An antibody Fv against a bacterial NifU domain protein

The target is a bacterial NifU C-terminal domain-containing protein of the NIF system for iron-sulfur cluster assembly. The site is helical, with hydrophobic and small residues lying among charged ones.

Target sequence: MEEQSEQVQEVLSKLRPFLLRDGGDVELVDVEDGIVRLRLMGACGNCPSSTITLKAGIERALMAEVPGVTEIEQVF

Starting Fv: VH: QITLKESGPTLVKPTQTLTLTCTFSGFSLSSILIDLSWIRQPPGKALEWLALITALDNKYNNPSLKSRLTVTKDTSKNQVVLTMTNMDPVDTATYYCARMDVFIAFDYWGQGTLVTVSS VL: DIQMTQSPSSLSTSVGDRVTITCRASQGIDSYLAWYQQKPGKAPKLLIYEASNLQSGVASRFSGSGSGTDFTFTISSLQPEDVATYFCQQDDIIPYTFGQGTKLEIK

This is the structural model for those sequences.
């Protein structure tokens, strides 16, 4: 069982209320070699500036809270 | 009203251990959005990031000072404590605590406390 | 560690002038860069985050741009209250690092 993937899921679940408030959401695709692959969704997910800001904030939270995470990749 | 305030000794002798407390209000360190860092500024010089502690109790120290720094938090008292061992005159600086919002940056800072390390 | 190099180190100009300060990172940091204002004896104040986003409550004459390694901070029309030291900071990779600052004065 991948402990890092469970840690990522925990952080994302804590972030979701803030994302949902702003019309967005996030789905974990996978975690491999410190790279977290995410799908950003919702109304704000279609706005280029909103998507960039959401990705940056999610990345900072994951890198700070989950040992070994080094990069976030957005999947469409 | 988000506030942070540093407290502790303003004068320490070389080799002593410095303990600083950051007391904050208006936010919670249990929020996944928020980290708290210690940052110092020697007189007339650039800011230097020292350490941080996160909502899930992850701790990171500047590698240049790694074994000298310890950061702990007490969420019931809204406090974060920095301990820095083996103080030297080159460590004379103003010490700040600052919060980082993961979607922003260091958006709130304490006013800082000057710590002088002298014989 | 990522070094942040600012230029110029100091600048003296007139009220109403456009001010431009640059910051260069020693390696790519995407847009994870903030700009702060610091007045003597005071804590830093956040002006710009993520390279170009204006912090709430900050005057619209302040702006930022850039990505990768080269970043620019601009004051469109300098005001007397803008006398301060300005510095950049990367928040991409721990340890977070700051530029040495640009001291801005009015002639």
């Amino acid at each position: 069982m991948e402990e890092q993937s469970e840690q990522v899921q925990e952080v994302l679940s804590k972030l979701r209320p803030f994302l949902l408030r702003d019309g967005g959401d996030v789905e974990l695709v996978d975690v491999e070699d410190g790279i977290v692959r995410l799908r950003l969704m919702g109304a704000c997910g279609n706005c280029p500036s909103s998507t960039i800001t959401l990705k940056a904030g999610i990345e900072r939270a994951l890198m700070a809270e989950v040992p070994g995470v080094t990069e976030i990749e957005q999947v469409f | 009203q988000i506030t942070l305030k540093e407290s502790g000794p303003t004068l320490v002798k070389p080799t002593q251990t410095l303990t600083l407390t950051c007391t904050f209000s208006g936010f919670s360190l249990s929020s996944i959005l928020i980290d708290l860092s210690w940052i110092r500024q020697p007189p007339g010089k650039a800011l230097e990031w020292l350490a941080l502690i996160t909502a899930l109790d992850n701790k990171y120290n500047n590698p240049s000072l790694k074994s000298r720094l310890t950061v702990t938090k007490d969420t019931s008292k809204n406090q974060v404590v920095l301990t820095m061992t083996n103080m030297d005159p080159v460590d004379t600086a103003t010490y700040y605590c600052a919060r980082m919002d993961v979607f922003i940056a260091f958006d709130y800072w304490g006013q800082g406390t000057l710590v002088t390390v002298s014989s | 560690d990522i070094q942040m190099t600012q230029s110029p180190s100091s600048l003296s100009t007139s009220v109403g002038d456009r001010v431009t300060i640059t910051c260069r990172a020693s390696q790519g940091i995407d847009s994870y860069l903030a700009w702060y204002q610091q007045k003597p004896g005071k804590a830093p104040k956040l002006l710009i985050y993520e390279a170009s986003n204006l912090q709430s409550g900050v005057a619209s004459r302040f702006s930022g741009s850039g990505s990768g390694t080269d970043f620019t901070f601009t004051i469109s029309s300098l005001q007397p209250e803008d006398v301060a030291t300005y510095f950049c900071q990367q928040d991409d990779i721990i340890p977070y690092t700051f530029g040495q600052g640009t001291k801005l004065e009015i002639k």

All structures and outcomes here are computed, and none has been measured. Antibody residues are marked HC or LC for the heavy or light chain and numbered sequentially along each; unmarked residues belong to the target.

At the start, CDR-H1 lies against Lys14, Leu15 and Phe18, while CDR-H2 gathers around Ala64 and Glu65. CDR-H3 covers Leu54, Gly57, Arg60 and Ala61, and the light chain meets Thr53, Ala56, Glu59 and Arg60. Each mutant is built on and compared with the current lead, initially this Fv.

Think of threonine in place of HC Ile104, with glycine in place of LC Asn53, as neutral for predicted binding. The isoleucine only grazes Arg60, whereas the threonine makes a backbone hydrogen bond with it. The glycine gives up a faint contact with Thr53. Neither original side chain seems to contribute much, and the starting Fv stays.

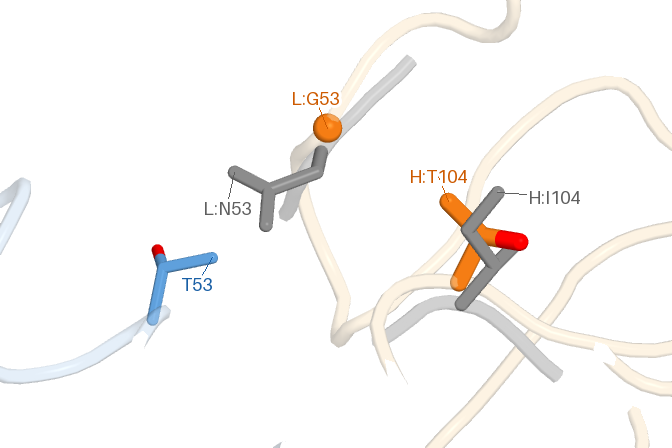
Threonine in place of HC Ile104 and glycine in place of LC Asn53, with old side chains gray, new ones orange and the target's Thr53 blue. Dashes in these pictures mark polar contacts in a single prediction; the text counts only contacts that most of the models share.

With phenylalanine in place of HC Tyr60 and leucine in place of HC Val102, the predicted outcome is a loss of engagement. The tyrosine rests on Ala64 and hydrogen-bonds to its backbone, while the valine fits against Gly57, Arg60 and Ala61. This mutant cannot be placed reliably on the target, so the missing hydroxyl and the extra bulk are only possible causes. Neither mutation is kept.

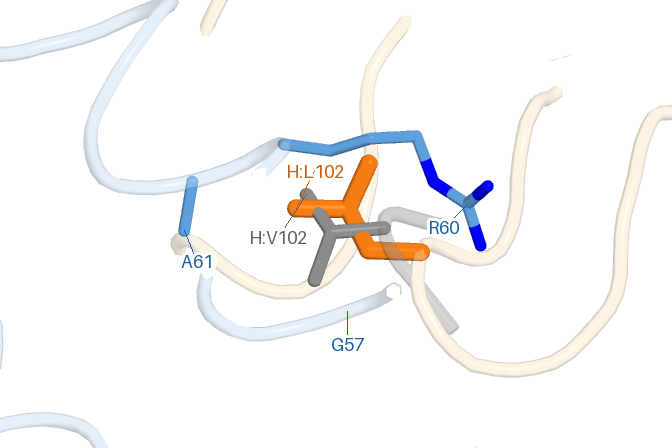
Leucine in place of HC Val102, with Gly57, Arg60 and Ala61.

With asparagine in place of HC Phe103 and valine in place of LC Tyr32, the interface is expected to become weaker. In the current lead, the phenylalanine covers Leu54 and Gly57, and the tyrosine contacts Ala56 and hydrogen-bonds to Glu59. Removing both rings plausibly costs buried surface, though there is no trustworthy model of the mutant complex to confirm it. The pair is dropped.

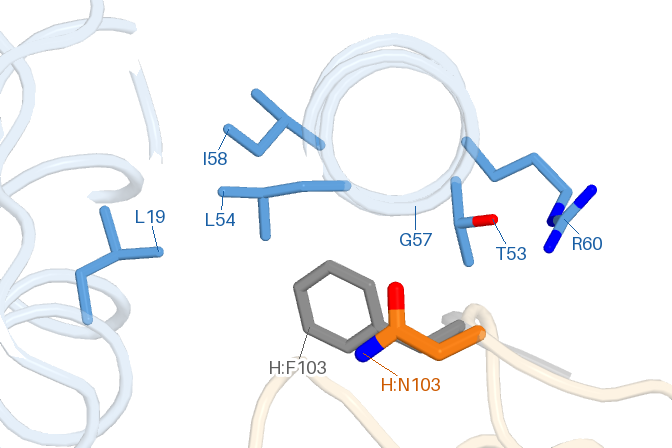
Asparagine in place of HC Phe103, with target residues including Leu54 and Gly57.

Here is how leucine in place of HC Asp35 fares: it is predicted to bind far better. The aspartate, in CDR-H1, holds a negative charge close to Glu65. Leucine instead packs against Arg60 and Ala64, and HC Phe103 gains contact with Ile58. The likely benefit is that nonpolar packing replaces repulsion between carboxylates. This mutant becomes the current lead.

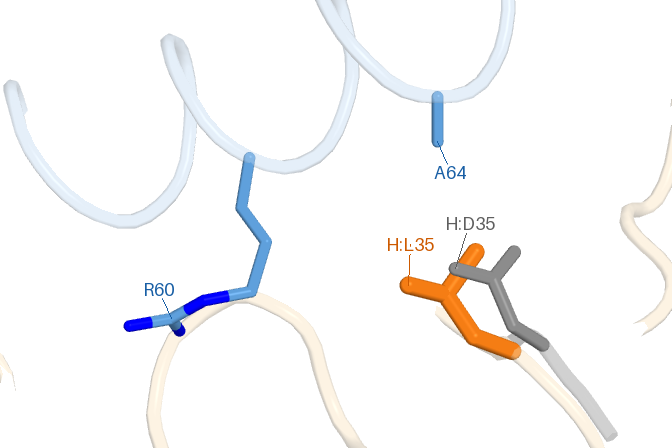
Leucine in place of HC Asp35, beside Arg60 and Ala64.

Once aspartate is put in place of HC Leu35 and serine in place of HC Val102, the modelled interaction is severely undermined. The aspartate hardly reaches Ala64. Serine retains the packing and backbone hydrogen bond with Arg60 but leaves Gly57 and Ala61, and several contacts shift elsewhere. Undoing the previous mutation could account for much of the loss, so the serine's share is unclear. The current lead stands.

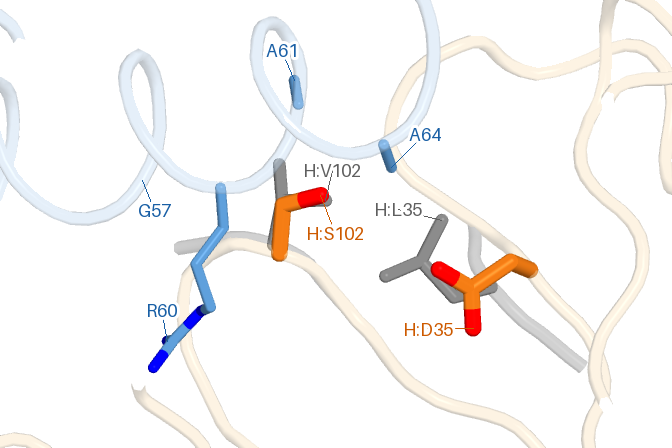
Serine in place of HC Val102 and aspartate in place of HC Leu35, with Gly57, Arg60, Ala61 and Ala64.

The mutant with valine in place of HC Leu33 and histidine in place of HC Tyr60 is predicted to bind better. Valine still meets Phe18. Histidine preserves the packing on Ala64 and the hydrogen bond to its backbone, but lacks the bond tyrosine makes to the Met63 backbone in the current lead. HC Met100 also loosens from Arg60, and HC Phe103 from Ile58. These contacts do not explain the gain. Both mutations are carried forward.

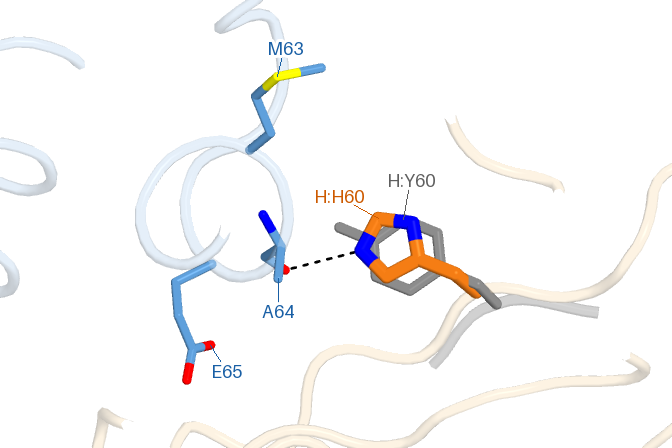
Histidine in place of HC Tyr60, near Met63, Ala64 and Glu65.

Think of glutamine in place of HC Ile32 as a downgrade to predicted binding. This CDR-H1 isoleucine nestles among Val11, Lys14, Leu15, Phe18 and Glu65, whereas glutamine holds only Lys14. A polar amide appears to be a poor substitute for branched hydrocarbon on this largely nonpolar patch, and the isoleucine stays.

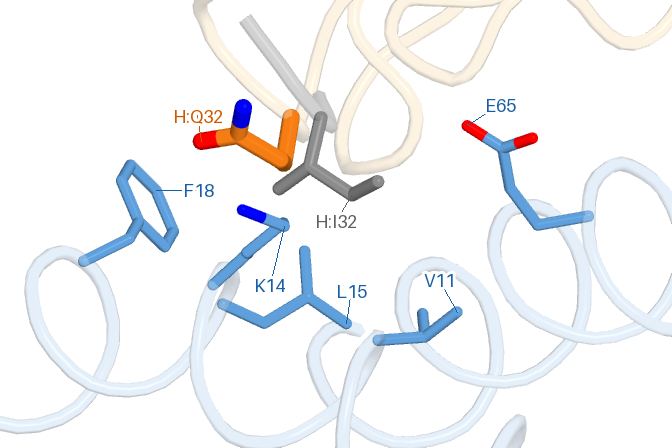
Glutamine in place of HC Ile32, with Val11, Lys14, Leu15, Phe18 and Glu65.

For glutamate in place of HC Leu56 and leucine in place of HC Val102, the computed outcome is a large loss of engagement. Glutamate forms a salt bridge with Lys14, but the backbone hydrogen bonds to Glu65 from this position and HC Ala55 disappear. The new leucine keeps Arg60 and Ala61 while losing Gly57. An acid beside Glu65 may unsettle CDR-H2, and leucine may fit the helix less closely. Neither is retained.

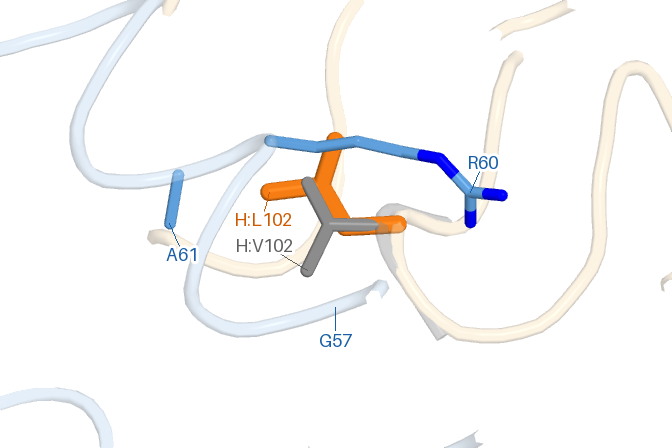
Leucine in place of HC Val102, alongside Gly57, Arg60 and Ala61.

With tryptophan in place of HC Met100, the interface is predicted to weaken. The methionine in CDR-H3 now just brushes Arg60, and the indole makes fuller contact. LC Tyr32 gains packing against Glu59, but HC Leu35 comes off Ala64. Perhaps the large ring displaces more useful packing than it supplies. Methionine remains.

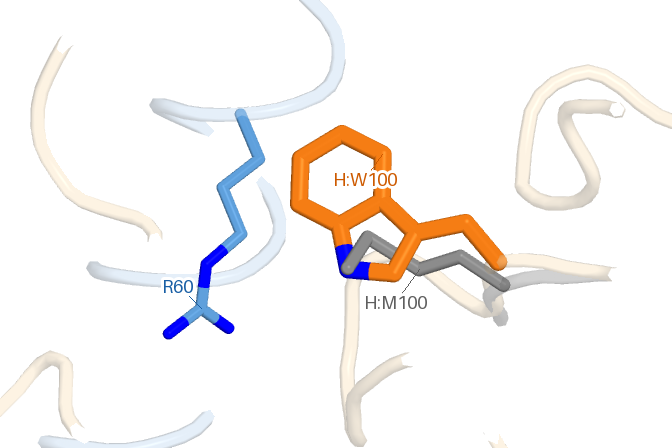
Tryptophan in place of HC Met100, next to Arg60.

Take valine in place of HC Ile32 together with aspartate in place of HC Asn58: this mutant is expected to bind far worse. The shorter valine reaches only Lys14 and Leu15. Asparagine hydrogen-bonds to both the backbone and side chain of Glu65, whereas aspartate lacks its donor group and presents a like charge. HC Ala55 and HC Leu56 lose their backbone bonds to Glu65 too. Both mutations could contribute, and both are discarded.

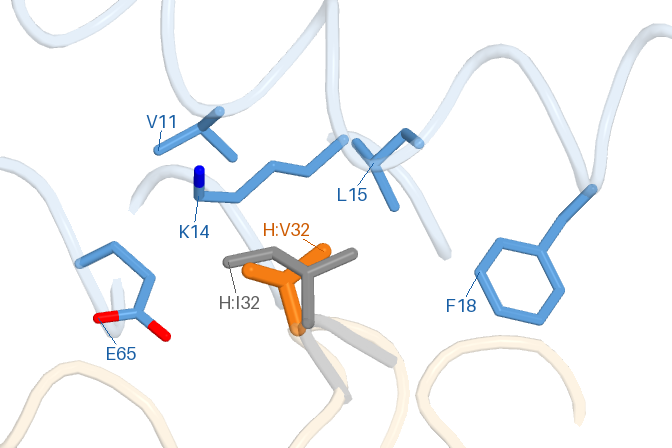
Valine in place of HC Ile32, with Val11, Lys14, Leu15, Phe18 and Glu65.

Once arginine stands in place of HC Ala55 and tyrosine in place of LC Asp91, the predicted interaction is badly undermined. The alanine makes a backbone hydrogen bond to Glu65, and the CDR-L3 aspartate holds Arg60 through a salt bridge and a backbone hydrogen bond. Tyrosine cannot supply that charge, and arginine may crowd CDR-H2, but the mutant's placement is too uncertain to tell. The current lead is unchanged.

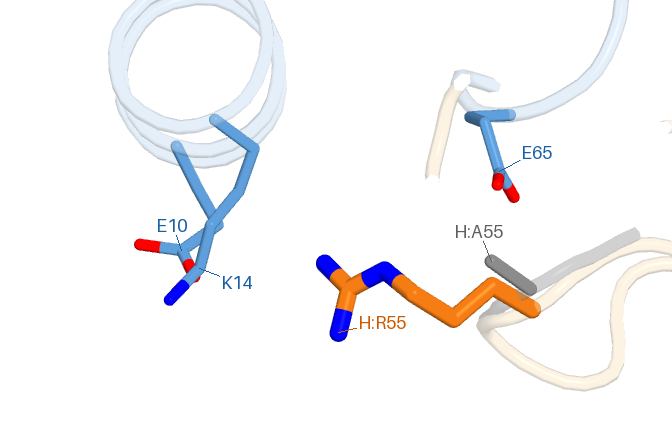
Arginine in place of HC Ala55, with Glu10, Lys14 and Glu65.

The mutant carrying aspartate in place of HC Ile32 and tryptophan in place of HC His60 is computed to bind far worse. Aspartate loses Leu15 and Phe18 and brings its charge close to Glu65, while tryptophan reproduces the histidine's contacts with Ala64. Given the glutamine result, the aspartate is the likelier cause, although it is not tested alone. Neither goes forward.

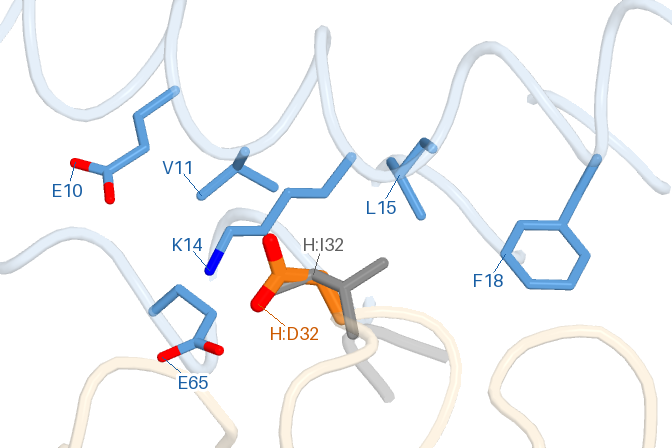
Aspartate in place of HC Ile32, with target residues including Leu15, Phe18 and Glu65.

Think of glutamine in place of both HC Ala55 and LC Asn53 as a step down in expected binding. HC Gln55 merely skims Lys14 and Glu65, without the alanine's backbone hydrogen bond. LC Gln53 loses a marginal contact with Thr53, and LC Tyr32 no longer hydrogen-bonds to Glu59. The lost bonds offer a reasonable explanation, and the pair is set aside.

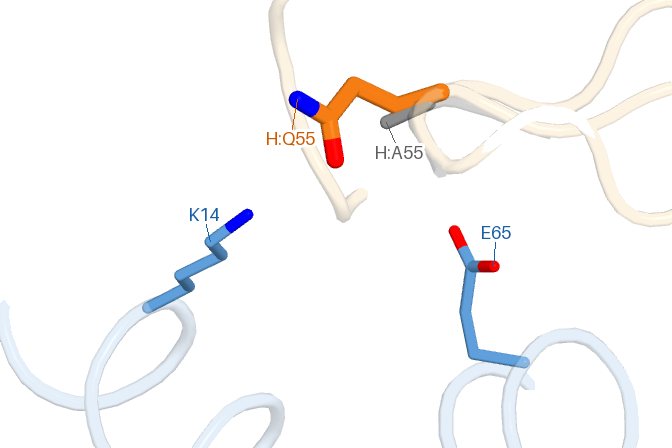
Glutamine in place of HC Ala55, near Lys14 and Glu65.

For methionine in place of LC Glu50 and lysine in place of LC Asp92, the predicted outcome is improved engagement. In the current lead, the CDR-L2 glutamate leans on Ile52; methionine extends across Ile52, Thr53 and Ala56. In CDR-L3, the aspartate sits near the like-charged Glu59, while lysine only brushes Met63 and forms no salt bridge with the target. Broader packing, relief of repulsion or both may be responsible. This mutant becomes the current lead.

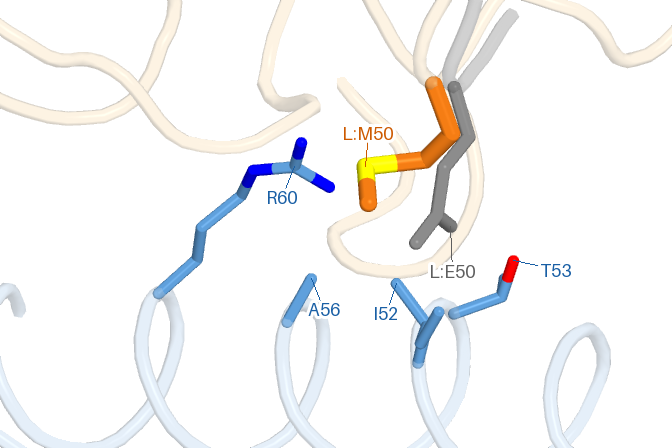
Methionine in place of LC Glu50, with Ile52, Thr53, Ala56 and Arg60.

With tyrosine in place of HC Thr54, the modelled interface becomes far weaker. Both residues lie against Ala64 and Glu65, but only threonine hydrogen-bonds to the glutamate. HC Leu35 also loses its packing with Ala64, HC Asn58 its packing with Glu65, and LC Asp91 its backbone bond to Arg60. The ring probably carries its hydroxyl too far out and pushes neighbouring contacts apart. Threonine stays.

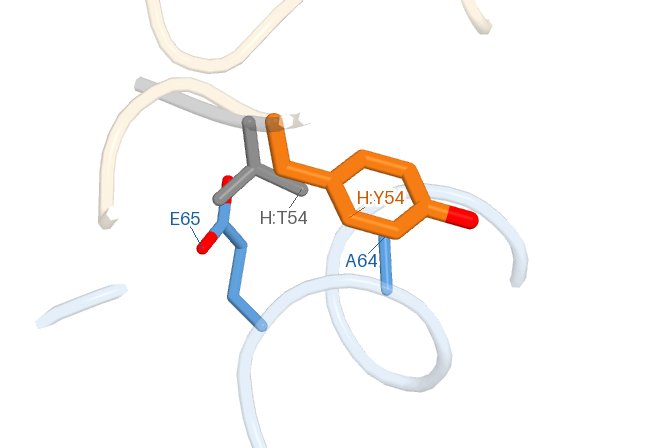
Tyrosine in place of HC Thr54, beside Ala64 and Glu65.

The best design overall combines HC Val33, HC Leu35, HC His60, LC Met50 and LC Lys92. It is predicted to bind far better than the starting Fv, and its interface is modelled with confidence.

Its sequence: VH: QITLKESGPTLVKPTQTLTLTCTFSGFSLSSIVILLSWIRQPPGKALEWLALITALDNKHNNPSLKSRLTVTKDTSKNQVVLTMTNMDPVDTATYYCARMDVFIAFDYWGQGTLVTVSS VL: DIQMTQSPSSLSTSVGDRVTITCRASQGIDSYLAWYQQKPGKAPKLLIYMASNLQSGVASRFSGSGSGTDFTFTISSLQPEDVATYFCQQDKIIPYTFGQGTKLEIK

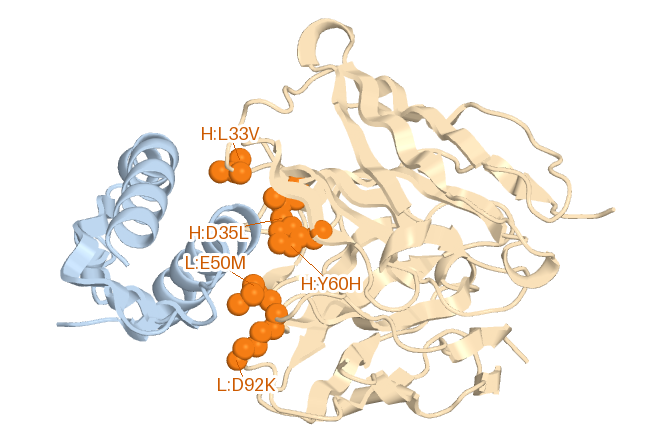
The whole final complex, with the target pale blue, the Fv pale orange and side chains that differ from the start as orange spheres.

The predictions favor a binder that surrounds Glu65 with uncharged hydrogen-bond donors: compact HC Thr54, the amide of HC Asn58, and the backbone of HC Ala55 and HC Leu56. Nearby they favor aliphatic side chains, with HC Ile32 against Val11, Lys14 and Leu15, and HC Leu35 against Ala64. HC Val33 on Phe18 and HC His60 on Ala64 are supported as a pair.

Along the helix bearing Gly57, the favored arrangement keeps small, branched HC Val102 and the rings of HC Phe103 and LC Tyr32, with LC Asp91 answering the charge of Arg60. Nonpolar LC Met50 over Ile52 and Ala56 is favored jointly with replacing the acid near Glu59. The features to avoid, some seen only in paired mutations, are carboxylates near Glu65, polar replacements for HC Ile32, and larger side chains in place of HC Thr54, HC Ala55, HC Met100 or HC Val102.